The target was an ANTAR domain-containing protein from the Intrasporangiaceae, possibly a single domain of a larger protein. The binding site covered a helical stretch, the short loop within it, and the tail at the end of the chain.

Target sequence: MATGEESLTETEAFILETLERLDKADTETENLKKALEHSRDIGAAVGVLMAFEKLTQDEAFELLRHASQDQNVKLYALAREVLDTGQLPAPSHGPD

The starting binder was an antibody Fv: VH: EVQLLESGGGLVQPGGSLRLSCAASGFDFKPYVMSWVRQAPGKGLEWVSAISPFGALTYYADSVKGRFTISRDNSKNTLYLQMNSLRDEDTAVYYCAKGNYTTLNLIFFDWGQGTLVTVSS VL: DIQMTQSPSSLSASVGDRVTITCQASQDISNYLNWYQQRPGKAPKLLIFEASRLHTGVPSRFSGSGSGTDFTFTISSLQPEDIATYYCQQSSSTPWTFGQGTKLEIK

The two are predicted to dock like this:
Amino acid sequence: MATGEESLTETEAFILETLERLDKADTETENLKKALEHSRDIGAAVGVLMAFEKLTQDEAFELLRHASQDQNVKLYALAREVLDTGQLPAPSHGPD
Amino acid sequence: EVQLLESGGGLVQPGGSLRLSCAASGFDFKPYVMSWVRQAPGKGLEWVSAISPFGALTYYADSVKGRFTISRDNSKNTLYLQMNSLRDEDTAVYYCAKGNYTTLNLIFFDWGQGTLVTVSS
Amino acid sequence: DIQMTQSPSSLSASVGDRVTITCQASQDISNYLNWYQQRPGKAPKLLIFEASRLHTGVPSRFSGSGSGTDFTFTISSLQPEDIATYYCQQSSSTPWTFGQGTKLEIK
């Protein structure tokens, strides 16, 4: 019979390492899902701005990115608001 | 920080032409709606024209449609108003105004000092 | 076109008074209503946008309220530097129209 104490220590180390890998993989999967949702919403908001202001895709993205930086609001949050309201919110601090 | 400097105003006869300029500085010019707003002597404010971010769309008040042309040169950070077939009722101070990001909710955040256009026989 | 009607056309008040100006739109404009101050001989200045949002650097004695067709602009305690003409402007649709203005004077 293998010594129980050494065998349990090696088994405990393996279990802990495996649980850490699973937790890491779960976190990466959730981050990827959020990134995909954000990317889809940003792309849709770009399309809305392209249609309303007759912008190119690059111009609409530049507009959204500029508004995000100017208002200190996450890009996907502004995208969500464009999708919900059909507008970019006006800056709360005014133009810089 | 935001600075808008109008120029090109002056005295002109009815039927004449003028070109107004607005030099912009202190902000990134391209992503903003830009507008001209005028005020006849002793009168209220009247929106005249607007141009969309990056310049694809132009808008005009009915009173100036067909006679005035708004444009922007984004490489020079300059807004223009070409005024043709001028009439006595076009006499006003013309203000350059910086808007927000879209024409769907147009707010005039910053204004220049104005330039006087006088149309007189 | 959306017509904007301000009341009163002019008014006199004393320093420290509460001043109220109203603006009425000819159709529902949600909260797309902005207020500007124009001091004599100066360019207009944005005070309030989207009916109630105070622009950066505007003193807190200025406020706005309302939605739909009826809007109110208030100065809670009038100061000497508040002598100006005040304009409302709708931003709901083109043409972007202004009210006729309210001239405010100190008694």
């Amino acid at each position: 019979m293998a010594t129980g104490e050494e065998s349990l220590t090696e088994t405990e180390a393996f279990i802990l390492e495996t649980l850490e890998r699973l937790d890491k993989a779960d976190t990466e999967t959730e981050n990827l899902k959020k990134a995909l949702e954000h990317s889809r919403d940003i792309g849709a908001a770009v399309g809305v701005l392209m249609a309303f202001e007759k912008l190119t895709q690059d111009e609409a993205f530049e507009l959204l990115r500029h508004a995000s930086q100017d208002q200190n609001v996450k890009l996907y949050a502004l995208a969500r608001e464009v999708l919900d309201t059909g507008q970019l919110p006006a800056p709360s601090h005014g133009p810089d | 920080e935001v600075q808008l400097l109008e120029s090109g105003g002056g005295l002109v006869q009815p039927g004449g032409s003028l070109r107004l300029s607005c030099a912009a500085s202190g902000f990134d010019f391209k992503p903003y709606v830009m507008s001209w707003v005028r005020q006849a002597p002793g009168k209220g404010l009247e929106w005249v024209s607007a141009i969309s971010p990056f310049g694809a769309l132009t808008y005009y008040a009915d009173s100036v449609k067909g006679r005035f042309t708004i444009s922007r040169d984004n490489s020079k950070n300059t807004l223009y108003l070409q005024m043709n077939s001028l009439r006595d009722e076009d006499t006003a101070v013309y203000y350059c105004a910086k808007g927000n990001y879209t024409t769907l909710n147009l707010i005039f955040f910053d204004w220049g000092q104005g330039t006087l256009v006088t149309v007189s026989s | 076109d959306i017509q904007m009607t301000q009341s009163p056309s002019s008014l006199s008040a004393s320093v420290g008074d509460r001043v109220t100006i109203t603006c009425q739109a000819s159709q529902d404009i949600s909260n797309y209503l902005n207020w500007y101050q124009q001091r004599p001989g100066k360019a207009p200045k944005l005070l309030i946008f989207e009916a109630s949002r105070l622009h950066t650097g505007v003193p807190s004695r200025f406020s706005g309220s309302g939605s739909g067709t009826d809007f109110t602009f208030t100065i809670s305690s009038l100061q000497p530097e508040d002598i100006a003409t005040y304009y409302c402007q709708q931003s709901s649709s083109t043409p972007w129209t202004f009210g006729q203005g309210t001239k405010l004077e100190i008694k």

Below, H: marks the binder's heavy chain, L: marks its light chain, and residues without a prefix belong to the target. Numbering runs sequentially along each chain and follows no antibody scheme. All structures and effects on binding were computed, and none was measured. Each mutant was made from the best design so far, the baseline, and compared with it.

The first mutant, H:F27N, came out far behind in the prediction. This CDR-H1 phenylalanine had no consistent contact with the target, yet with asparagine in its place the complex could not be modelled reliably. An aromatic ring here often supports the antibody's own loop, so the change may have unsettled CDR-H1.

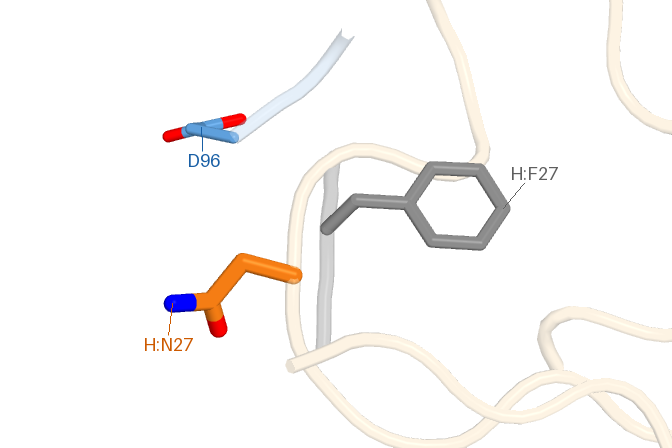
H:F27N overlaid on the baseline's pose near D96, with the old side chain in gray, the new one in orange and target residues in blue. Here and below, any dashes link polar atoms that lie close in one sampled model; the text goes by what most predictions agree on, which may be fewer bonds.

With L:T56K, in CDR-L2, predicted binding was about the same. The threonine had only grazed S92, H93 and G94 in the target's tail, while the longer lysine rested against H93. Elsewhere, H:Y32 gained a hydrogen bond to D70. Neither addition translated into a gain, and the baseline stayed as it was.

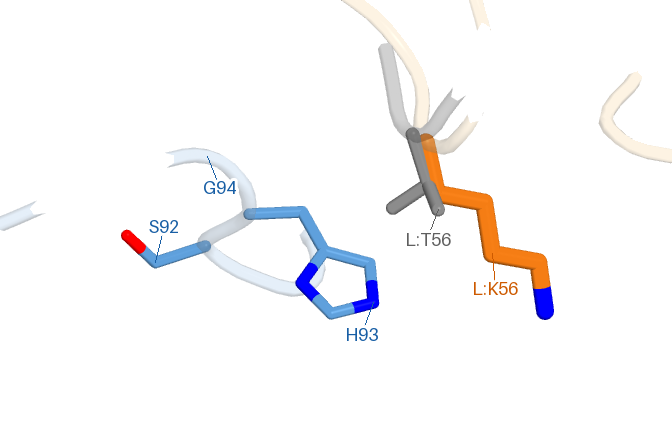
L:T56K beside S92, H93 and G94.

H:D28E left predicted affinity essentially unchanged. The CDR-H1 aspartate had lain against H66, close to the like charge of E62. Glutamate kept the H66 contact without that close approach. H:Y32 again bonded to D70, while H:L104 lost its contact with Q87, and these shifts brought no net benefit.

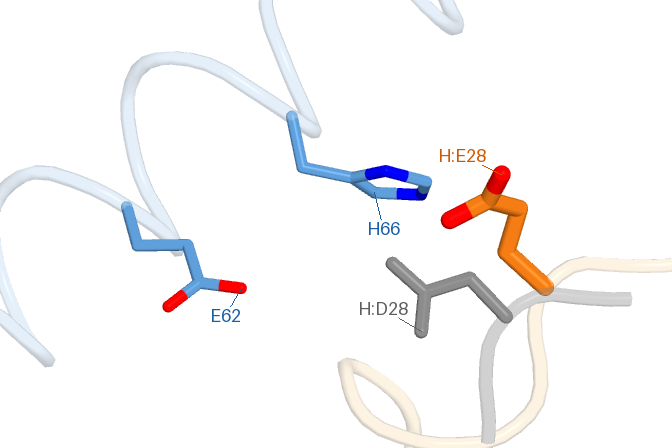
H:D28E with E62 and H66.

H:A56E was predicted to impair binding severely. The small CDR-H2 alanine had sat against K54, and the glutamate mutant yielded no dependable model of the complex. A negative charge might seem a good partner for that lysine, but E53 is right next door. Repulsion from E53, or simply too much bulk, could account for the result.

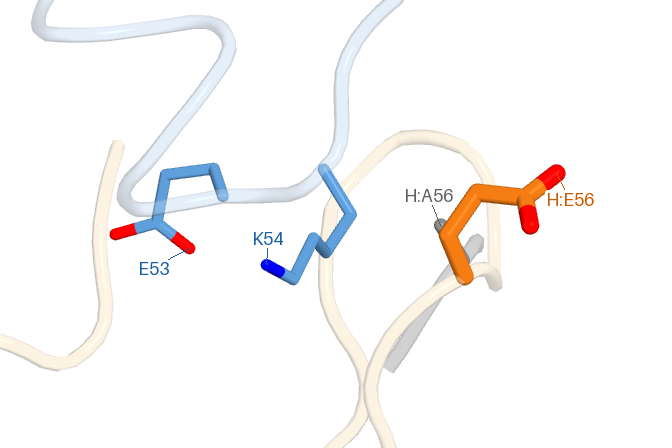
H:A56E overlaid on the baseline's pose, next to E53 and K54.

Predicted affinity rose with H:F109Y, in CDR-H3. The phenylalanine had leaned on P91 in the tail. Tyrosine preserved that contact and added a hydrogen bond to the P91 backbone, and L:F49 also came into contact with this proline. Aromatic rings pair well with proline, and the extra hydroxyl probably helped secure the tail without giving up that fit. This mutant became the baseline.

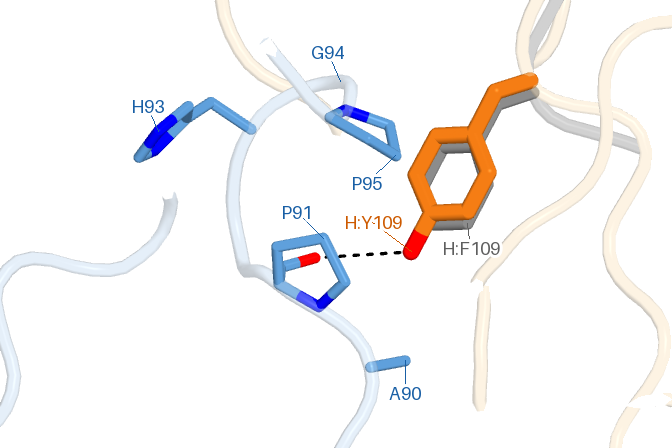
H:F109Y with A90, P91, H93, G94 and P95.

H:D28S made no real difference to predicted binding. Serine removed the negative charge near E62 and only brushed H66 and D96. Relieving a like-charge pairing sounds useful, but this one apparently cost little, perhaps because water screened it. The aspartate stayed.

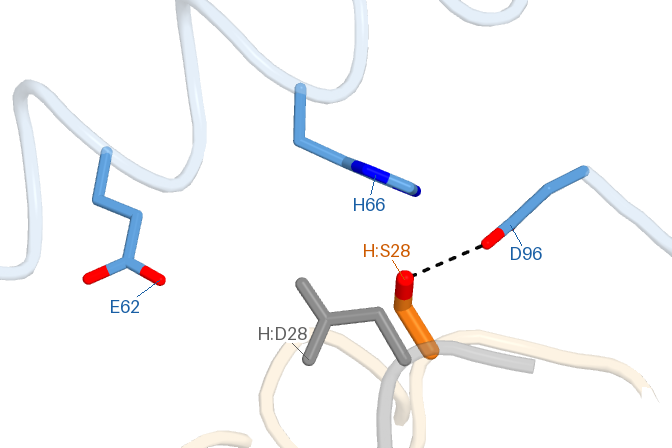
H:D28S with E62, H66 and D96.

H:Y101R was predicted to destabilize the complex greatly. This CDR-H3 tyrosine had nestled among L63, H66, A67, D70, L88 and P91, bridging helix and tail while hydrogen bonding to D70. With arginine, no trustworthy bound arrangement emerged. Arginine can pair with an aspartate in principle, but a flexible, charged side chain was probably a poor substitute for a ring in these largely nonpolar surroundings.

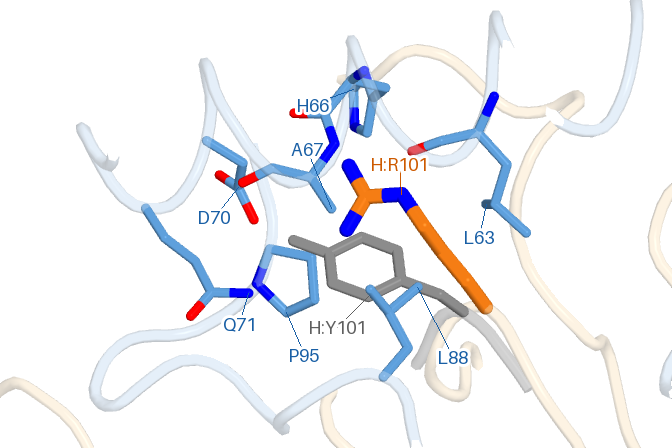
H:Y101R overlaid on the baseline's pose, among L63, H66, A67, D70 and L88.

One position earlier in the loop, H:N100Q made predicted binding weaker. The asparagine had no persistent contact with the target, whereas glutamine reached A90. The contacts therefore do not explain the loss. One possibility is that the shorter side chain better suited the shape of CDR-H3.

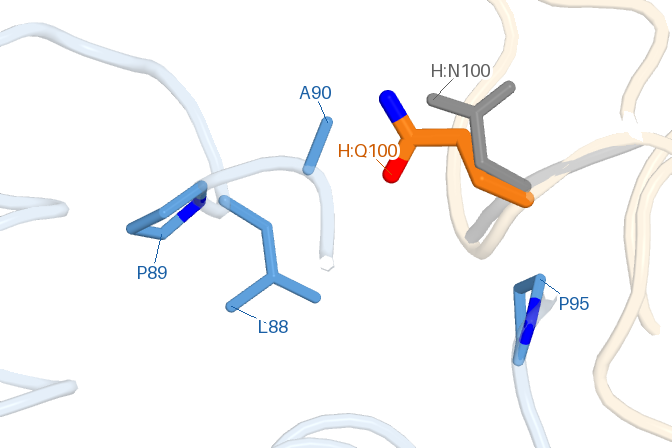
H:N100Q near L88, P89, A90 and P95.

Predicted affinity fell sharply with H:T103L. The threonine, also in CDR-H3, had lain against E53 and formed hydrogen bonds to it through both side chain and backbone. The leucine mutant could not be placed on the target with any confidence. Leucine has no hydroxyl to offer a carboxylate, so the change likely removed a polar anchor and put a greasy group next to a charge.

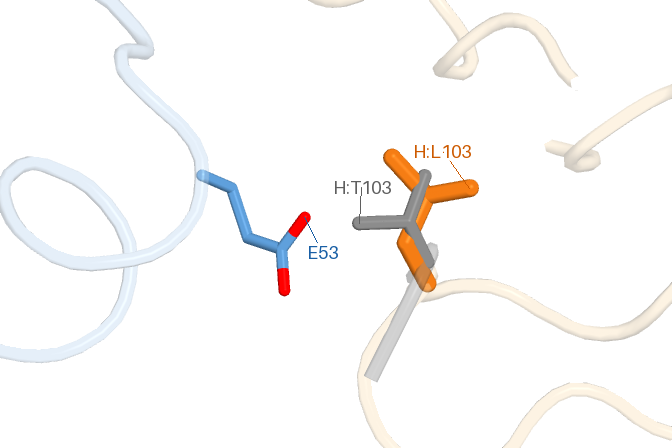
H:T103L beside E53.

L:F49G, a change in the light-chain framework, finished well behind the baseline in the prediction. The phenylalanine had covered A90, P91 and S92, and glycine made no lasting contact with the target. Farther away, H:A56 lost touch with K54 and H:Y32 gained its bond to D70. Removing the side chain entirely may have left the tail unsupported or loosened the antibody's own structure.

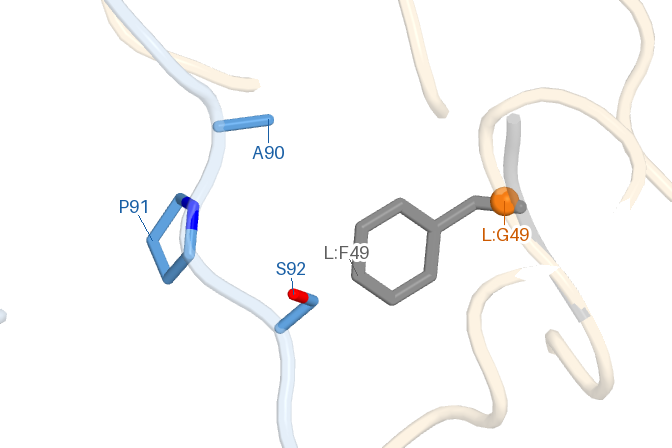
L:F49G with A90, P91 and S92.

At the same position, L:F49N was predicted to impair binding, though less than glycine had. Asparagine made only glancing contact with A90, P91 and S92, where the ring had fitted closely. Its polar amide may have been a poor match for the alanine and proline there. Phenylalanine remained in the baseline.

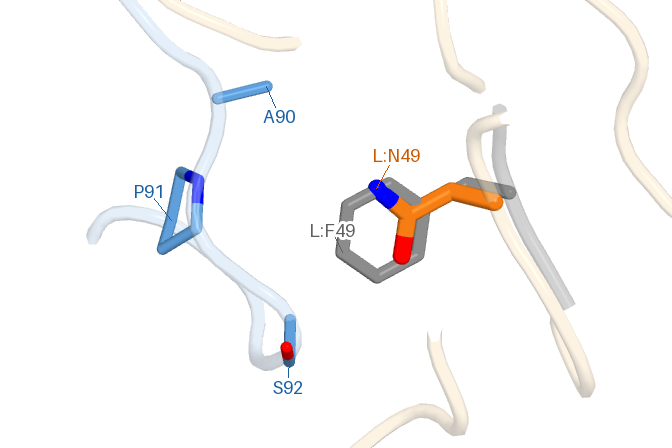
L:F49N with A90, P91 and S92.

For H:T103I, predicted binding was much weaker. Isoleucine hardly reached E53, and the threonine's hydrogen bonds were gone. A new salt bridge between H:K30 and E62 did not make up for them. Isoleucine branches at the same carbon as threonine, so this result, together with the leucine mutant, suggested that the position needed the hydroxyl, the smaller size, or both.

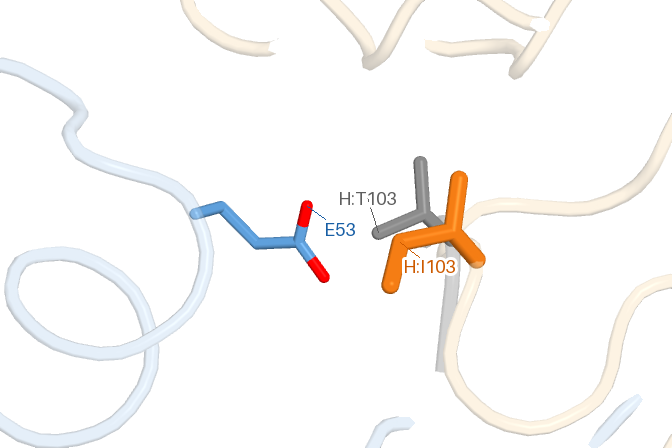
H:T103I beside E53.

H:L57Q came out level with the baseline in the prediction. In CDR-H2, leucine had touched both E53 and K54, while glutamine touched only K54. The leucine's contact with E53 thus seemed dispensable, and a neutral polar side chain was tolerated here. With nothing gained, the change was not kept.

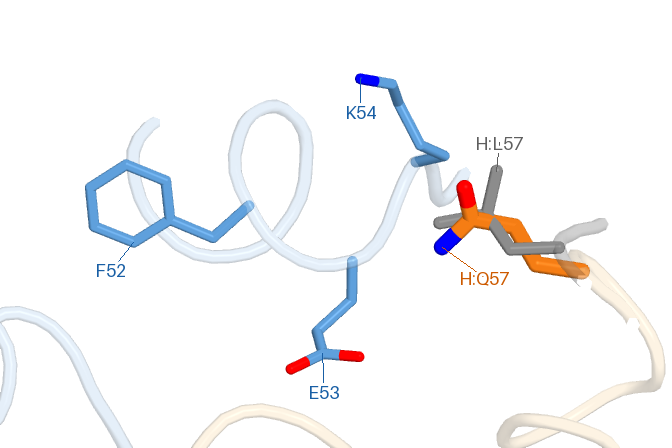
H:L57Q near F52, E53 and K54.

H:T102L, in CDR-H3, was predicted to destabilize the complex. Threonine had rested on L88, and the larger leucine extended to L49, E53 and Q87 as well. However, L:Y32 lost its hydrogen bond to Q87, even as H:Y32 gained one to D70. The added bulk may have crowded E53 and Q87, so that touching more of the target gave a poorer fit.

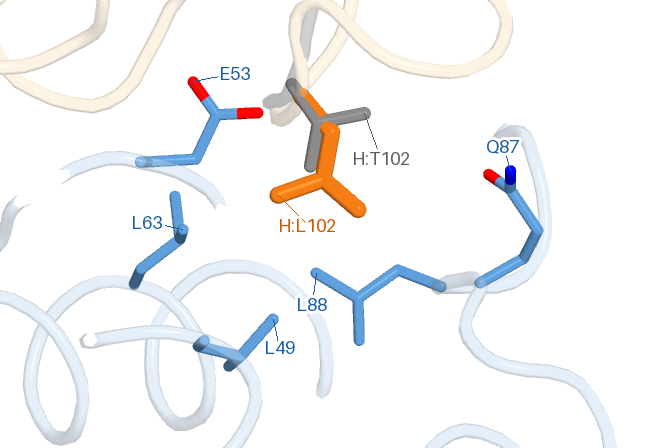
H:T102L among L49, E53, L63, Q87 and L88.

H:S52G came out ahead in the prediction. The CDR-H2 serine had just skimmed E53, and glycine had no regular contact with the target, so no new interaction accounted for the gain. Glycine may have given the loop more freedom or left more room around E53. The change joined H:F109Y in the baseline.

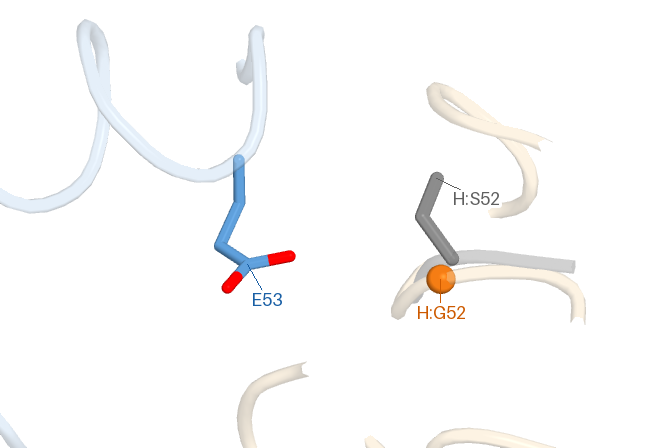
H:S52G near E53.

With H:P31F, in CDR-H1, predicted binding was stronger. Proline had touched only H66, whereas phenylalanine spread across E62, L63 and H66 on the helix. Meanwhile, H:D28 was no longer close to E62 or snug against H66, and H:P53 lost a contact with E53. The likeliest source of the gain was the broad ring covering the leucine and the histidine, although replacing proline may also have relaxed the loop. This change was carried forward too.

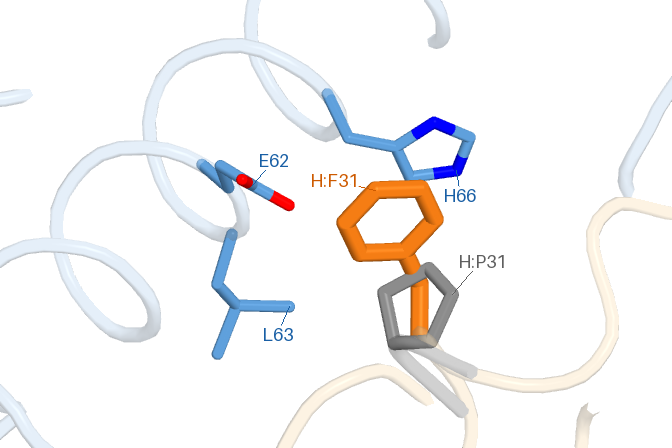
H:P31F with E62, L63 and H66.

On that baseline, H:D28N neither raised nor lowered predicted affinity appreciably. Aspartate and asparagine both made only faint contact with H66. At a distance, L:T56 lost a hydrogen bond to the S92 backbone, with no evident cost. Like glutamate and serine before it, asparagine suggested that little depended on this side chain, and it was not adopted.

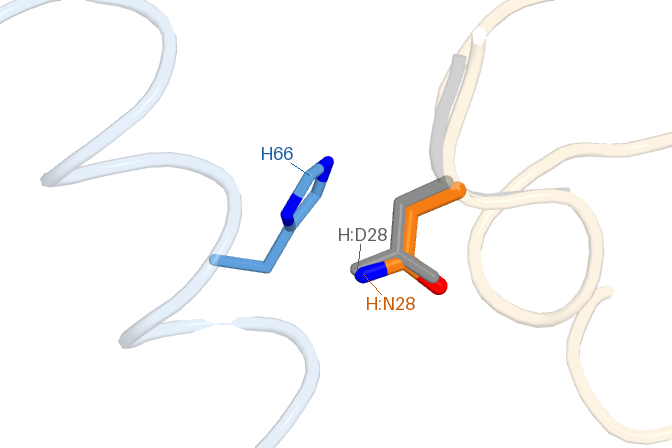
H:D28N beside H66.

L:F49T had no clear effect on predicted binding. The phenylalanine had been touching A90 and S92, and threonine made no sustained contact with the target. Since glycine also lacked contact and fared much worse, lost contacts alone cannot explain the results at this position. Threonine's branched side chain may have supported the framework better than glycine or asparagine, but it was also tested on a later baseline, which may have depended less on the ring. Phenylalanine was retained.

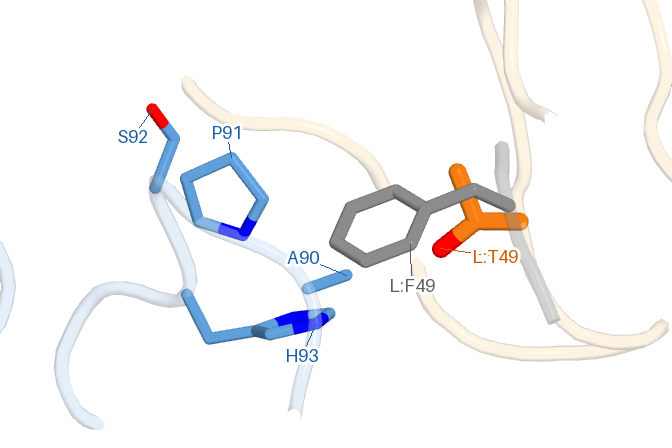
L:F49T with A90, P91, S92 and H93.

The best design overall was H:P31F+H:S52G+H:F109Y. It came out far ahead of the starting antibody in the prediction, and its interface was modelled with confidence.

Final sequences: VH: EVQLLESGGGLVQPGGSLRLSCAASGFDFKFYVMSWVRQAPGKGLEWVSAIGPFGALTYYADSVKGRFTISRDNSKNTLYLQMNSLRDEDTAVYYCAKGNYTTLNLIFYDWGQGTLVTVSS VL: DIQMTQSPSSLSASVGDRVTITCQASQDISNYLNWYQQRPGKAPKLLIFEASRLHTGVPSRFSGSGSGTDFTFTISSLQPEDIATYYCQQSSSTPWTFGQGTKLEIK

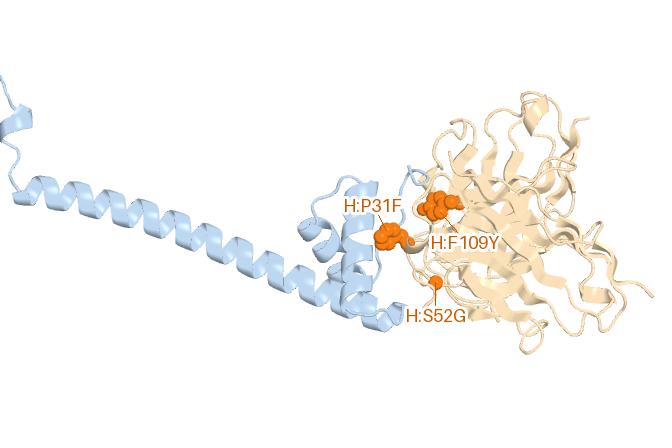
The final complex, with the target in pale blue, the binder in pale orange and the side chains that differ from the start as orange spheres.

Taken together, the predictions favored a binder that held the target's helices and tail at once, with CDR-H3 at the center. They favored tyrosine at H:101, set among L63, H66, A67, L88 and P91 and bonded to D70. Next to it, they favored compact threonines: one at H:102 against E53 and L88, and one at H:103 hydrogen bonding to E53.

Around that core, the predictions favored aromatic rings, with phenylalanine at H:31 across E62, L63 and H66, and tyrosine at H:109 meeting both the ring and the backbone of P91. The final model also had H:Y32 bonded to H66 and D70, H:K30 paired with E62, and L:Y32 bonded to Q87, though these positions were never varied. In CDR-H2, small residues were preferred, glycine at H:52 and alanine at H:56. There was latitude at H:28, H:57 and L:56, and L:49 accepted phenylalanine or, on the last baseline, threonine.

The predictions argued against arginine at H:101, glutamate at H:56, larger nonpolar side chains at H:102 or H:103, and glycine or asparagine at L:49. They also favored leaving H:F27 and H:N100 alone, even though neither side chain had a clear hold on the target.